User: The target is an aldehyde dehydrogenase from Actinomycetes, possibly just one domain.

Target sequence: MLMADHIVETTVPVTGVETEQDVVKCLQSLYDEFARLGLGQATFEITDEHTVLYIKHKDSIEPDLEAVDHALRAAGDYSIANT

Starting minibinder: SRRRRLEIEKLRKELEELAKKFRRAKSTDEIRKIYREMLKVIEKLVDKASEVSRLFRRQIDFMKKMAEENIPDDAPSVLDWPLRVARILFRLLA

The two are predicted to dock like this:
């Protein structure tokens, strides 16, 4: 039998996203990219020390982190955190 | 505005009770039922956040698809997502 796809979560640390208004701006920009690319959905978690972007996607699809970073930078002074 | 605040606080309490039930649930059917009830609470919150409602409705649609396709395989991950969305909505509505 073929294995069914299942939804997994990719965790992406981000820079510049500190308030709920920042989250709304980022989601608006990410939403267009995710809908266009068929990636699923994103949300954020804001903590005292940092903010994390969560991406839900099928395990058969690798998130395009360059496109994610581009969408964040397009929304404002936001980006994927450096490694 | 006072009535609106009371309604939002009622929804917060409903979601907290559902989260407790969800953590205690012992079957896939219970988990799926409680998850759908949590989504109803979140839909009511989105209705009150009119400025951003279109944005968050698409998150609700995705969460509904997750409930249909992925419970119980991703039960912990499924649980966390509605609560994360609700936390943002409560802060926006505060």
């Amino acid at each position: 039998m073929l294995m069914a796809d299942h939804i997994v979560e990719t965790t992406v640390p981000v820079t510049g996203v500190e308030t709920e208004q920042d989250v709304v701006k980022c989601l608006q920009s990410l939403y267009d990219e995710f809908a266009r690319l068929g990636l699923g959905q994103a949300t954020f978690e804001i903590t005292d020390e940092h903010t994390v972007l969560y991406i839900k996607h099928k395990d058969s699809i690798e998130p395009d982190l360059e496109a994610v970073d581009h969408a964040l930078r397009a929304a404002g002074d936001y980006s994927i955190a450096n490694t | 505005s006072r009535r609106r605040r009371l309604e939002i606080e009622k929804l917060r309490k409903e979601l907290e009770e559902l989260a407790k039930k969800f953590r205690r649930a012992k079957s896939t059917d219970e988990i799926r039922k409680i998850y759908r009830e949590m989504l109803k609470v979140i839909e009511k919150l989105v209705d009150k956040a009119s400025e951003v409602s279109r944005l968050f409705r698409r998150q609700i649609d995705f969460m509904k698809k997750m409930a249909e396709e992925n419970i119980p395989d991703d039960a912990p991950s499924v649980l966390d997502w509605p609560l994360r969305v609700a936390r943002i909505l409560f802060r926006l509505l505060a």

Every structure and binding outcome here is computed, not measured.

The first step mutates the binder with V52->D, F56->M and F62->M. What happens?

Advisor: Predicted binding is weaker, with no reliable pose. In the parent, V52 rests on the target's V24, F56 on its L27, and F62 on its G40, Q41 and K56. A charge beside a hydrophobic patch and the loss of aromatic rings could each contribute.

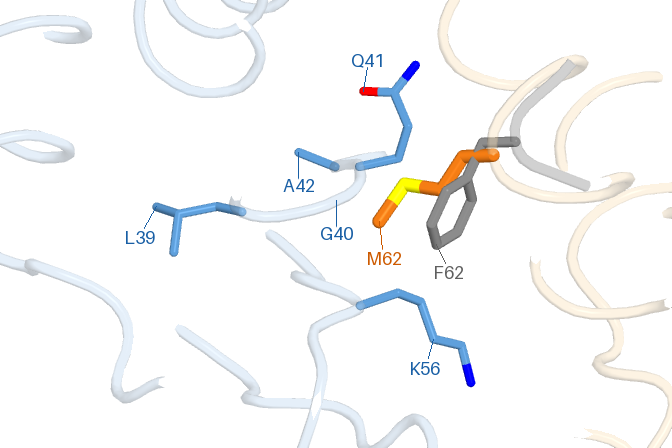
F62->M overlaid on the parent's pose near target G40, Q41 and K56, with the old side chain gray, the new orange and the target blue. Throughout, dashed lines are the polar contacts of just the one model drawn; the text follows the consensus of the predictions, so the two can differ.

User: What about D74->G?

Advisor: It makes predicted binding stronger, and this design becomes the parent. Neither side chain at this loop position has a steady target contact, so contacts don't explain the gain. Glycine may let the loop bend more comfortably.

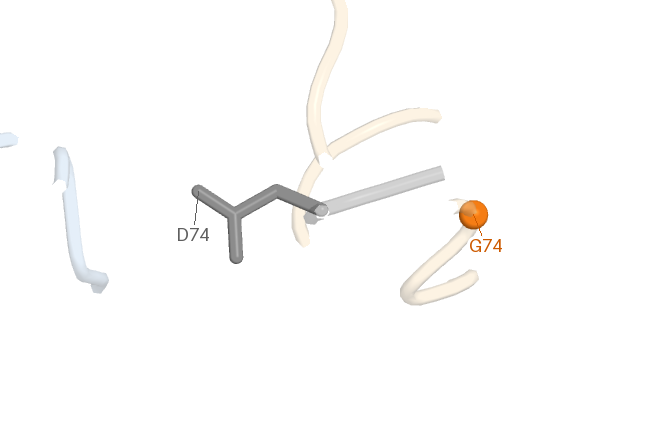
D74->G, with no target residue close enough to draw.

User: And L39->V, E51->D and W81->Y?

Advisor: Predicted binding is much weaker, and the binder's placement becomes uncertain. L39 and E51 have no lasting target contacts, whereas W81, in helix 4, lies against the target's Q41, A42, T43, Y54 and K56. Shrinking that ring is a suspect, though it isn't isolated here.

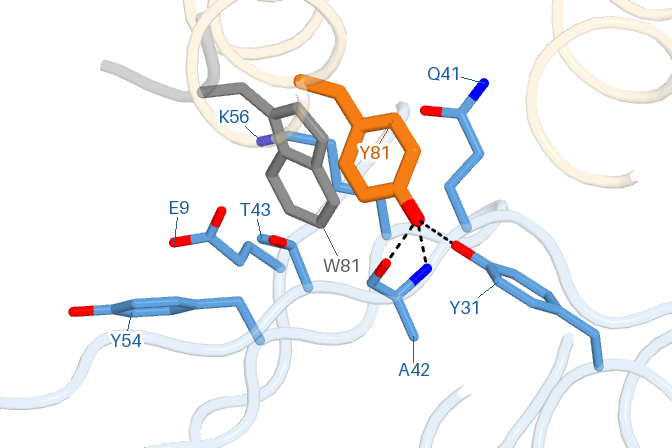
W81->Y with target Q41, A42, T43, Y54 and K56.

User: How does N70->E with W81->Y fare?

Advisor: The pair gives much weaker predicted binding and no dependable pose. Binder N70, in helix 3, only grazes target I7, so this adds a charge at the interface's edge while shrinking the ring at 81.

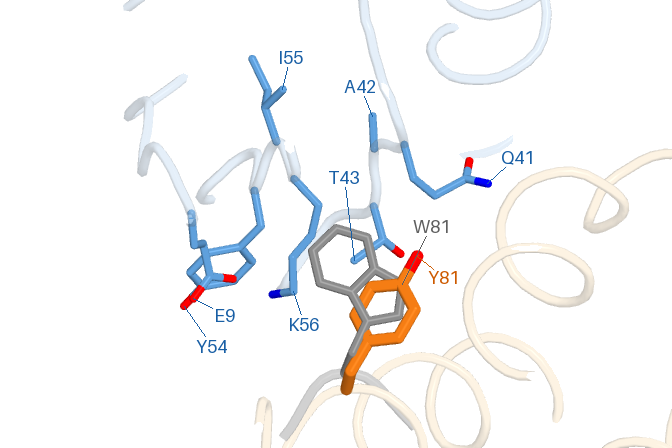
W81->Y overlaid near target A42, T43, Y54 and K56.

User: And W81->Y alone?

Advisor: Predicted binding is weaker, again without a settled pose. In this parent, tyrosine apparently cannot replace tryptophan's broad coverage of the target's strands.

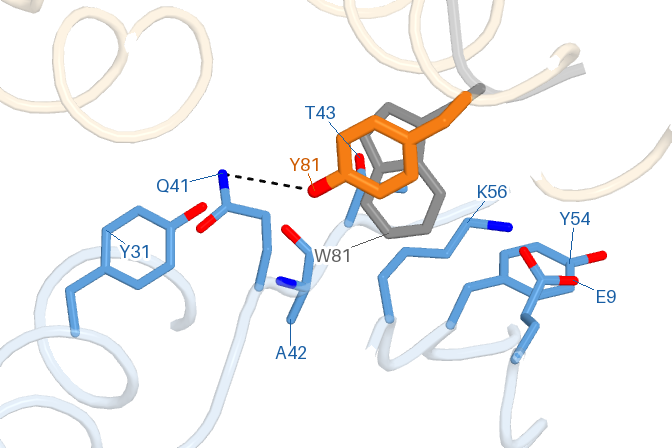
W81->Y beside target Q41, A42, T43, Y54 and K56.

User: What do V78->A, R84->I and R91->Q do?

Advisor: They leave predicted binding much weaker, with the pose unresolved. V78 makes no steady contact, but binder R84 forms a salt bridge with target E9 and lies on T43 and Y54, while R91 pairs with target E20. Removing these positive charges from helix 4 plausibly costs its hold.

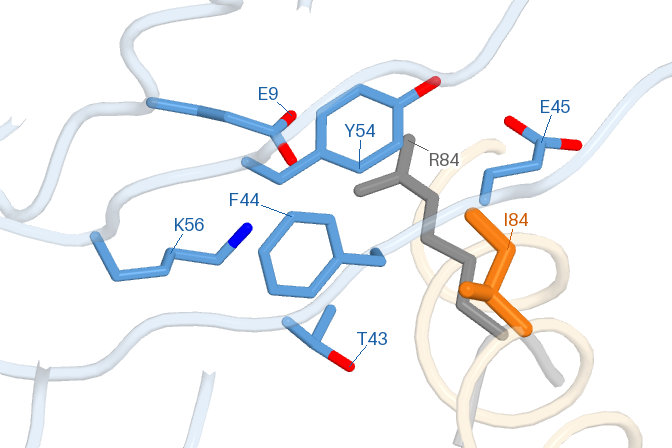
R84->I overlaid near target E9, T43 and Y54.

User: Next, F56->H, N70->E and V85->L?

Advisor: Predicted binding is far weaker, and no clear pose emerges. Histidine is a more polar partner for target L27 than binder F56, and leucine adds bulk where V85 brushes target T43. Their effects can't be separated from that of E70.

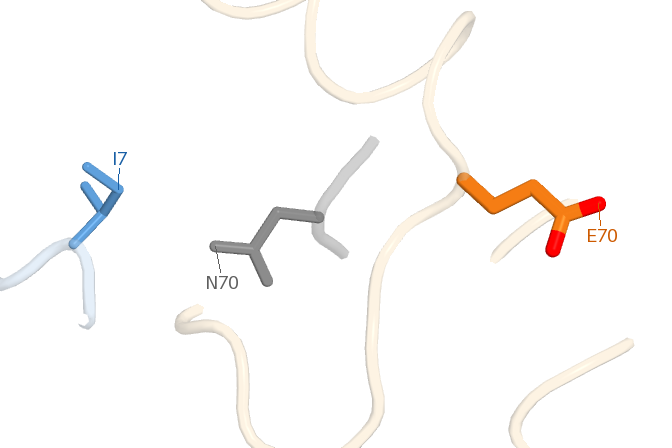
N70->E overlaid near target I7.

User: What about V52->A, F62->W and R84->M?

Advisor: The result is much weaker predicted binding, without a trustworthy pose. Alanine offers target V24 less surface, tryptophan may crowd target Q41 and K56, and methionine cannot form a salt bridge with target E9.

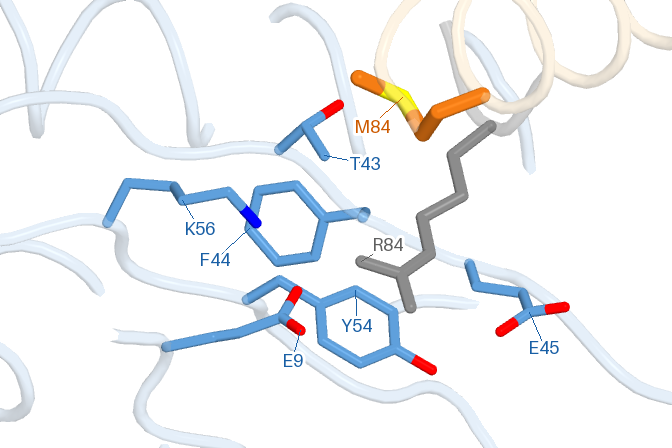
R84->M overlaid near target E9, T43 and Y54.

User: And L55->I with R84->W?

Advisor: Predicted binding is much weaker, and the docking is uncertain. Binder L55 nestles against V24, L27, Q28 and Y31 on the target's helix, where isoleucine's different branching may fit poorly. Tryptophan at 84 gives up the charge that pairs with target E9.

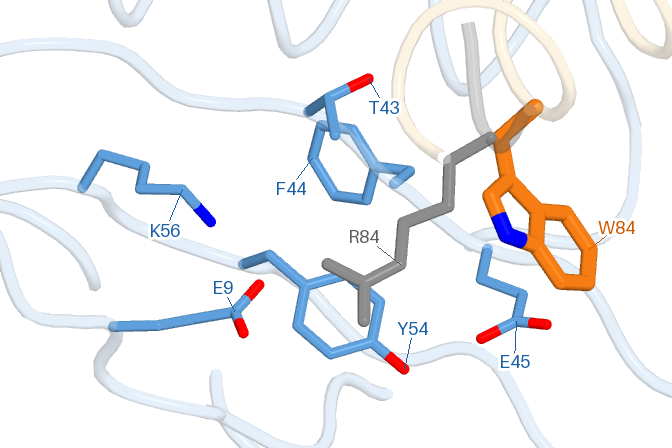
R84->W overlaid near target E9, T43 and Y54.

User: How about R36->D, N70->E and W81->Y?

Advisor: Predicted binding is much stronger, making this the new parent. Binder E70 forms a salt bridge with target K56. Y81 lacks tryptophan's contacts with target Q41 and Y54, but hydrogen-bonds to the backbone of A42 and sits against A42, T43 and K56. Binder V85 settles onto target T43, while R58 loses its backbone hydrogen bond with target Q41, and R87 its salt bridge with target E45.

Without R36->D, the same pair gives much weaker predicted binding, so that mutation matters in this combination. Yet position 36, in helix 2, has no steady target contact before or after. An indirect effect on the binder's fold or charge is possible.

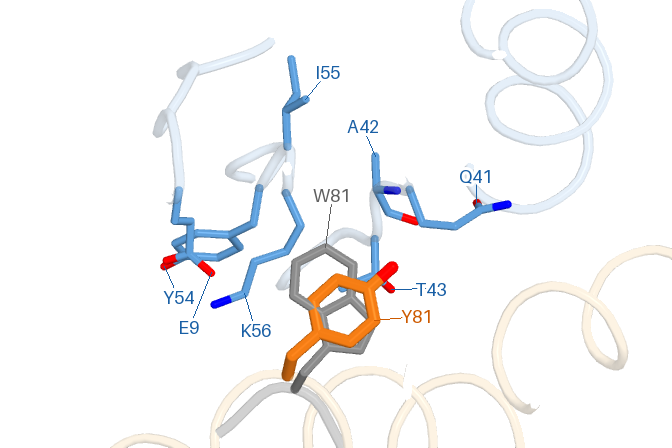
W81->Y with target A42, T43 and K56.

User: What follows from R58->K, R87->D and R91->H?

Advisor: Predicted binding becomes much weaker, with no reliable placement. Binder R58 lies along target Y31 and hydrogen-bonds to it, which lysine may not reproduce. D87 would put an acid near target E45, and mostly neutral histidine is a poor substitute in R91's salt bridge with target E20.

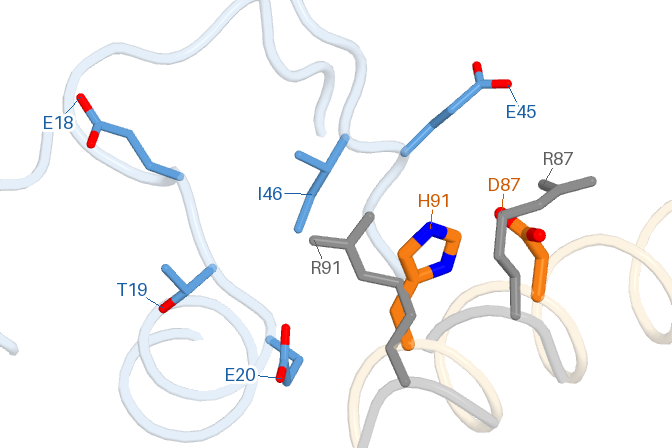
R91->H and R87->D overlaid near target E20 and E45.

User: And E69->Q?

Advisor: Predicted binding is essentially unchanged, so the parent stays. Glutamine rests on target I7, which glutamate only skims, but the closer contact brings no clear benefit.

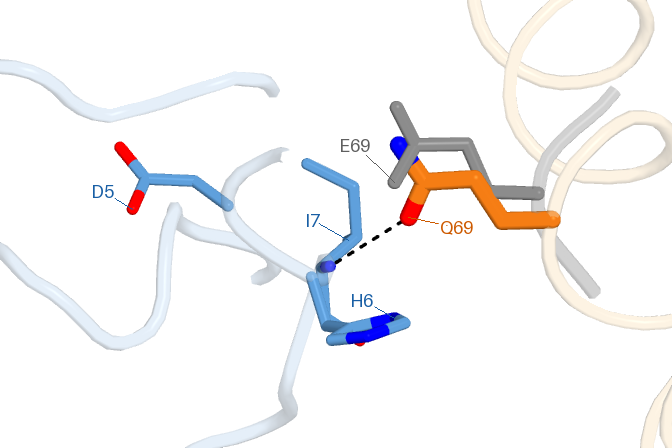
E69->Q with target D5, H6 and I7.

User: What about Q59->R?

Advisor: This mutation alone makes predicted binding much weaker and leaves the pose in doubt. Binder Q59, in helix 3, hydrogen-bonds to the backbone of target A42. Arginine is longer and charged, and probably cannot fit the space while keeping that bond.

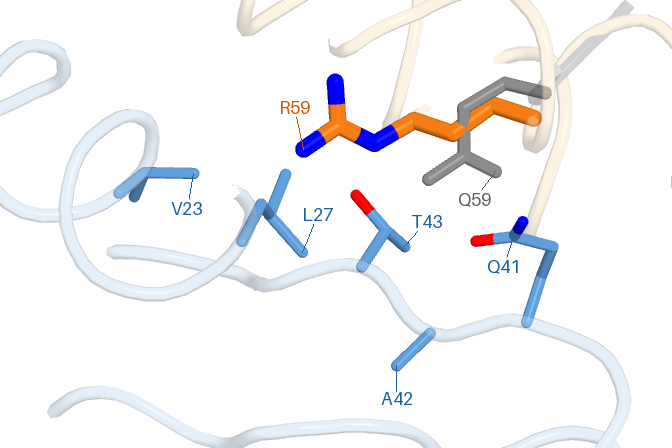
Q59->R overlaid near target L27, Q41 and A42.

User: How do F56->P, E69->L and V85->I do?

Advisor: Predicted binding is far weaker, with no convincing pose. Proline removes the ring that meets target L27 and may distort helix 3. Leucine near target I7 and a larger residue against target T43 can't be judged separately.

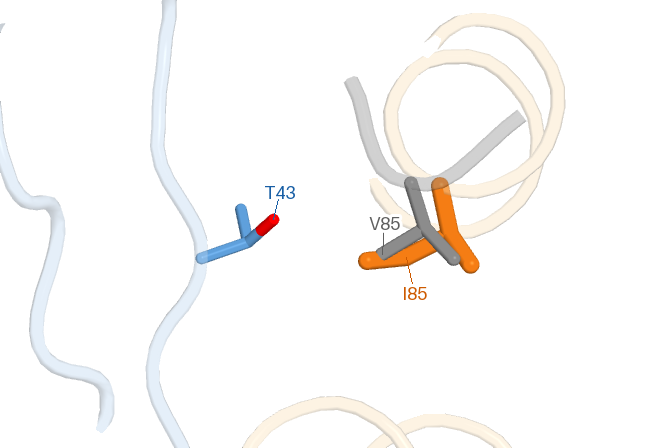
V85->I overlaid near target T43.

User: And K65->E with D73->E?

Advisor: Together they give stronger predicted binding and are carried forward. Position 65 still has no steady target contact, while the longer E73 just reaches target H6. Binder Q59 gains a hydrogen bond to target Q41, and E69 closes onto target I7. Helix 3 may be seated better, though neither mutation can take sole credit.

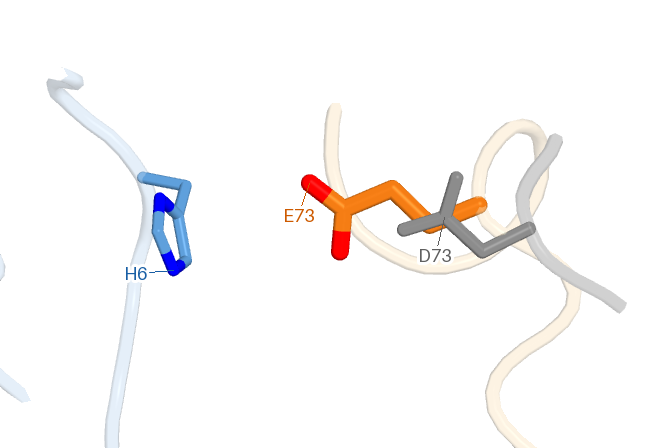
D73->E with target H6.

User: What about V52->K and R84->K?

Advisor: Predicted binding is much weaker, and the pose is unresolved. K52 puts a charge by hydrophobic target V24. K84 stays positive but lacks arginine's flat, branched tip, which may matter against target E9, T43 and Y54.

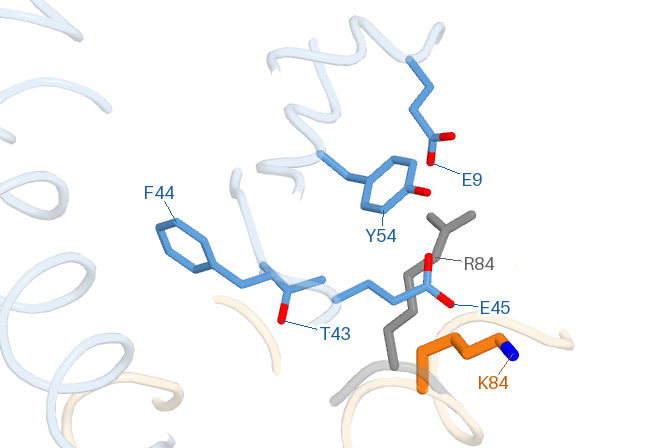
R84->K overlaid near target E9, T43 and Y54.

User: And A75->P with S77->G?

Advisor: They make predicted binding much weaker. Neither loop position holds a steady target contact before or after, yet binder Q59 loses its hydrogen bond to target Q41, and R91 its contact with target I46. An altered loop may shift the helices it joins.

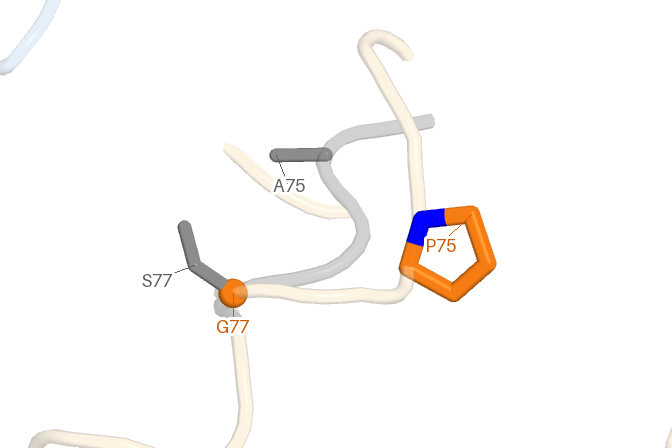
A75->P and S77->G, with no target residue close enough to draw.

User: Which design is best overall, and what does this target want?

Advisor: The best carries R36->D, K65->E, N70->E, D73->E, D74->G and W81->Y. Its modelled interface is confident, and its predicted binding is much stronger than the starting design's.

Its sequence: SRRRRLEIEKLRKELEELAKKFRRAKSTDEIRKIYDEMLKVIEKLVDKASEVSRLFRRQIDFMKEMAEEEIPEGAPSVLDYPLRVARILFRLLA

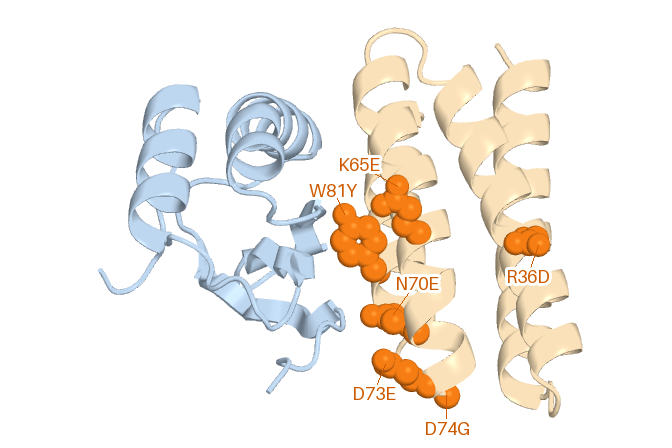
The final complex, with the target pale blue, the binder pale orange and the mutated side chains as orange spheres.

The predictions favor hydrophobic binder residues along the target's helix: V52, L55, F56, I88 and L92 cover its V23, V24 and L27. Binder R58 meets target Y31, and Q59 bonds to target Q41 and the A42 backbone. Across the target's strands, they favor aromatic rings at binder 62 and 81, with M66 and V85 alongside. Tyrosine at 81 is favored only in designs that also have D36 and E70.

They also favor matched charges: binder R84 with target E9, R91 with target E20, and E70 with target K56. They disfavor arginine at binder 59 and the proline and glycine pair at 75 and 77. Every variant replacing V52, F56, F62, R84 or R91 has weaker predicted binding, so these are worth preserving, although each is tested only alongside other mutations.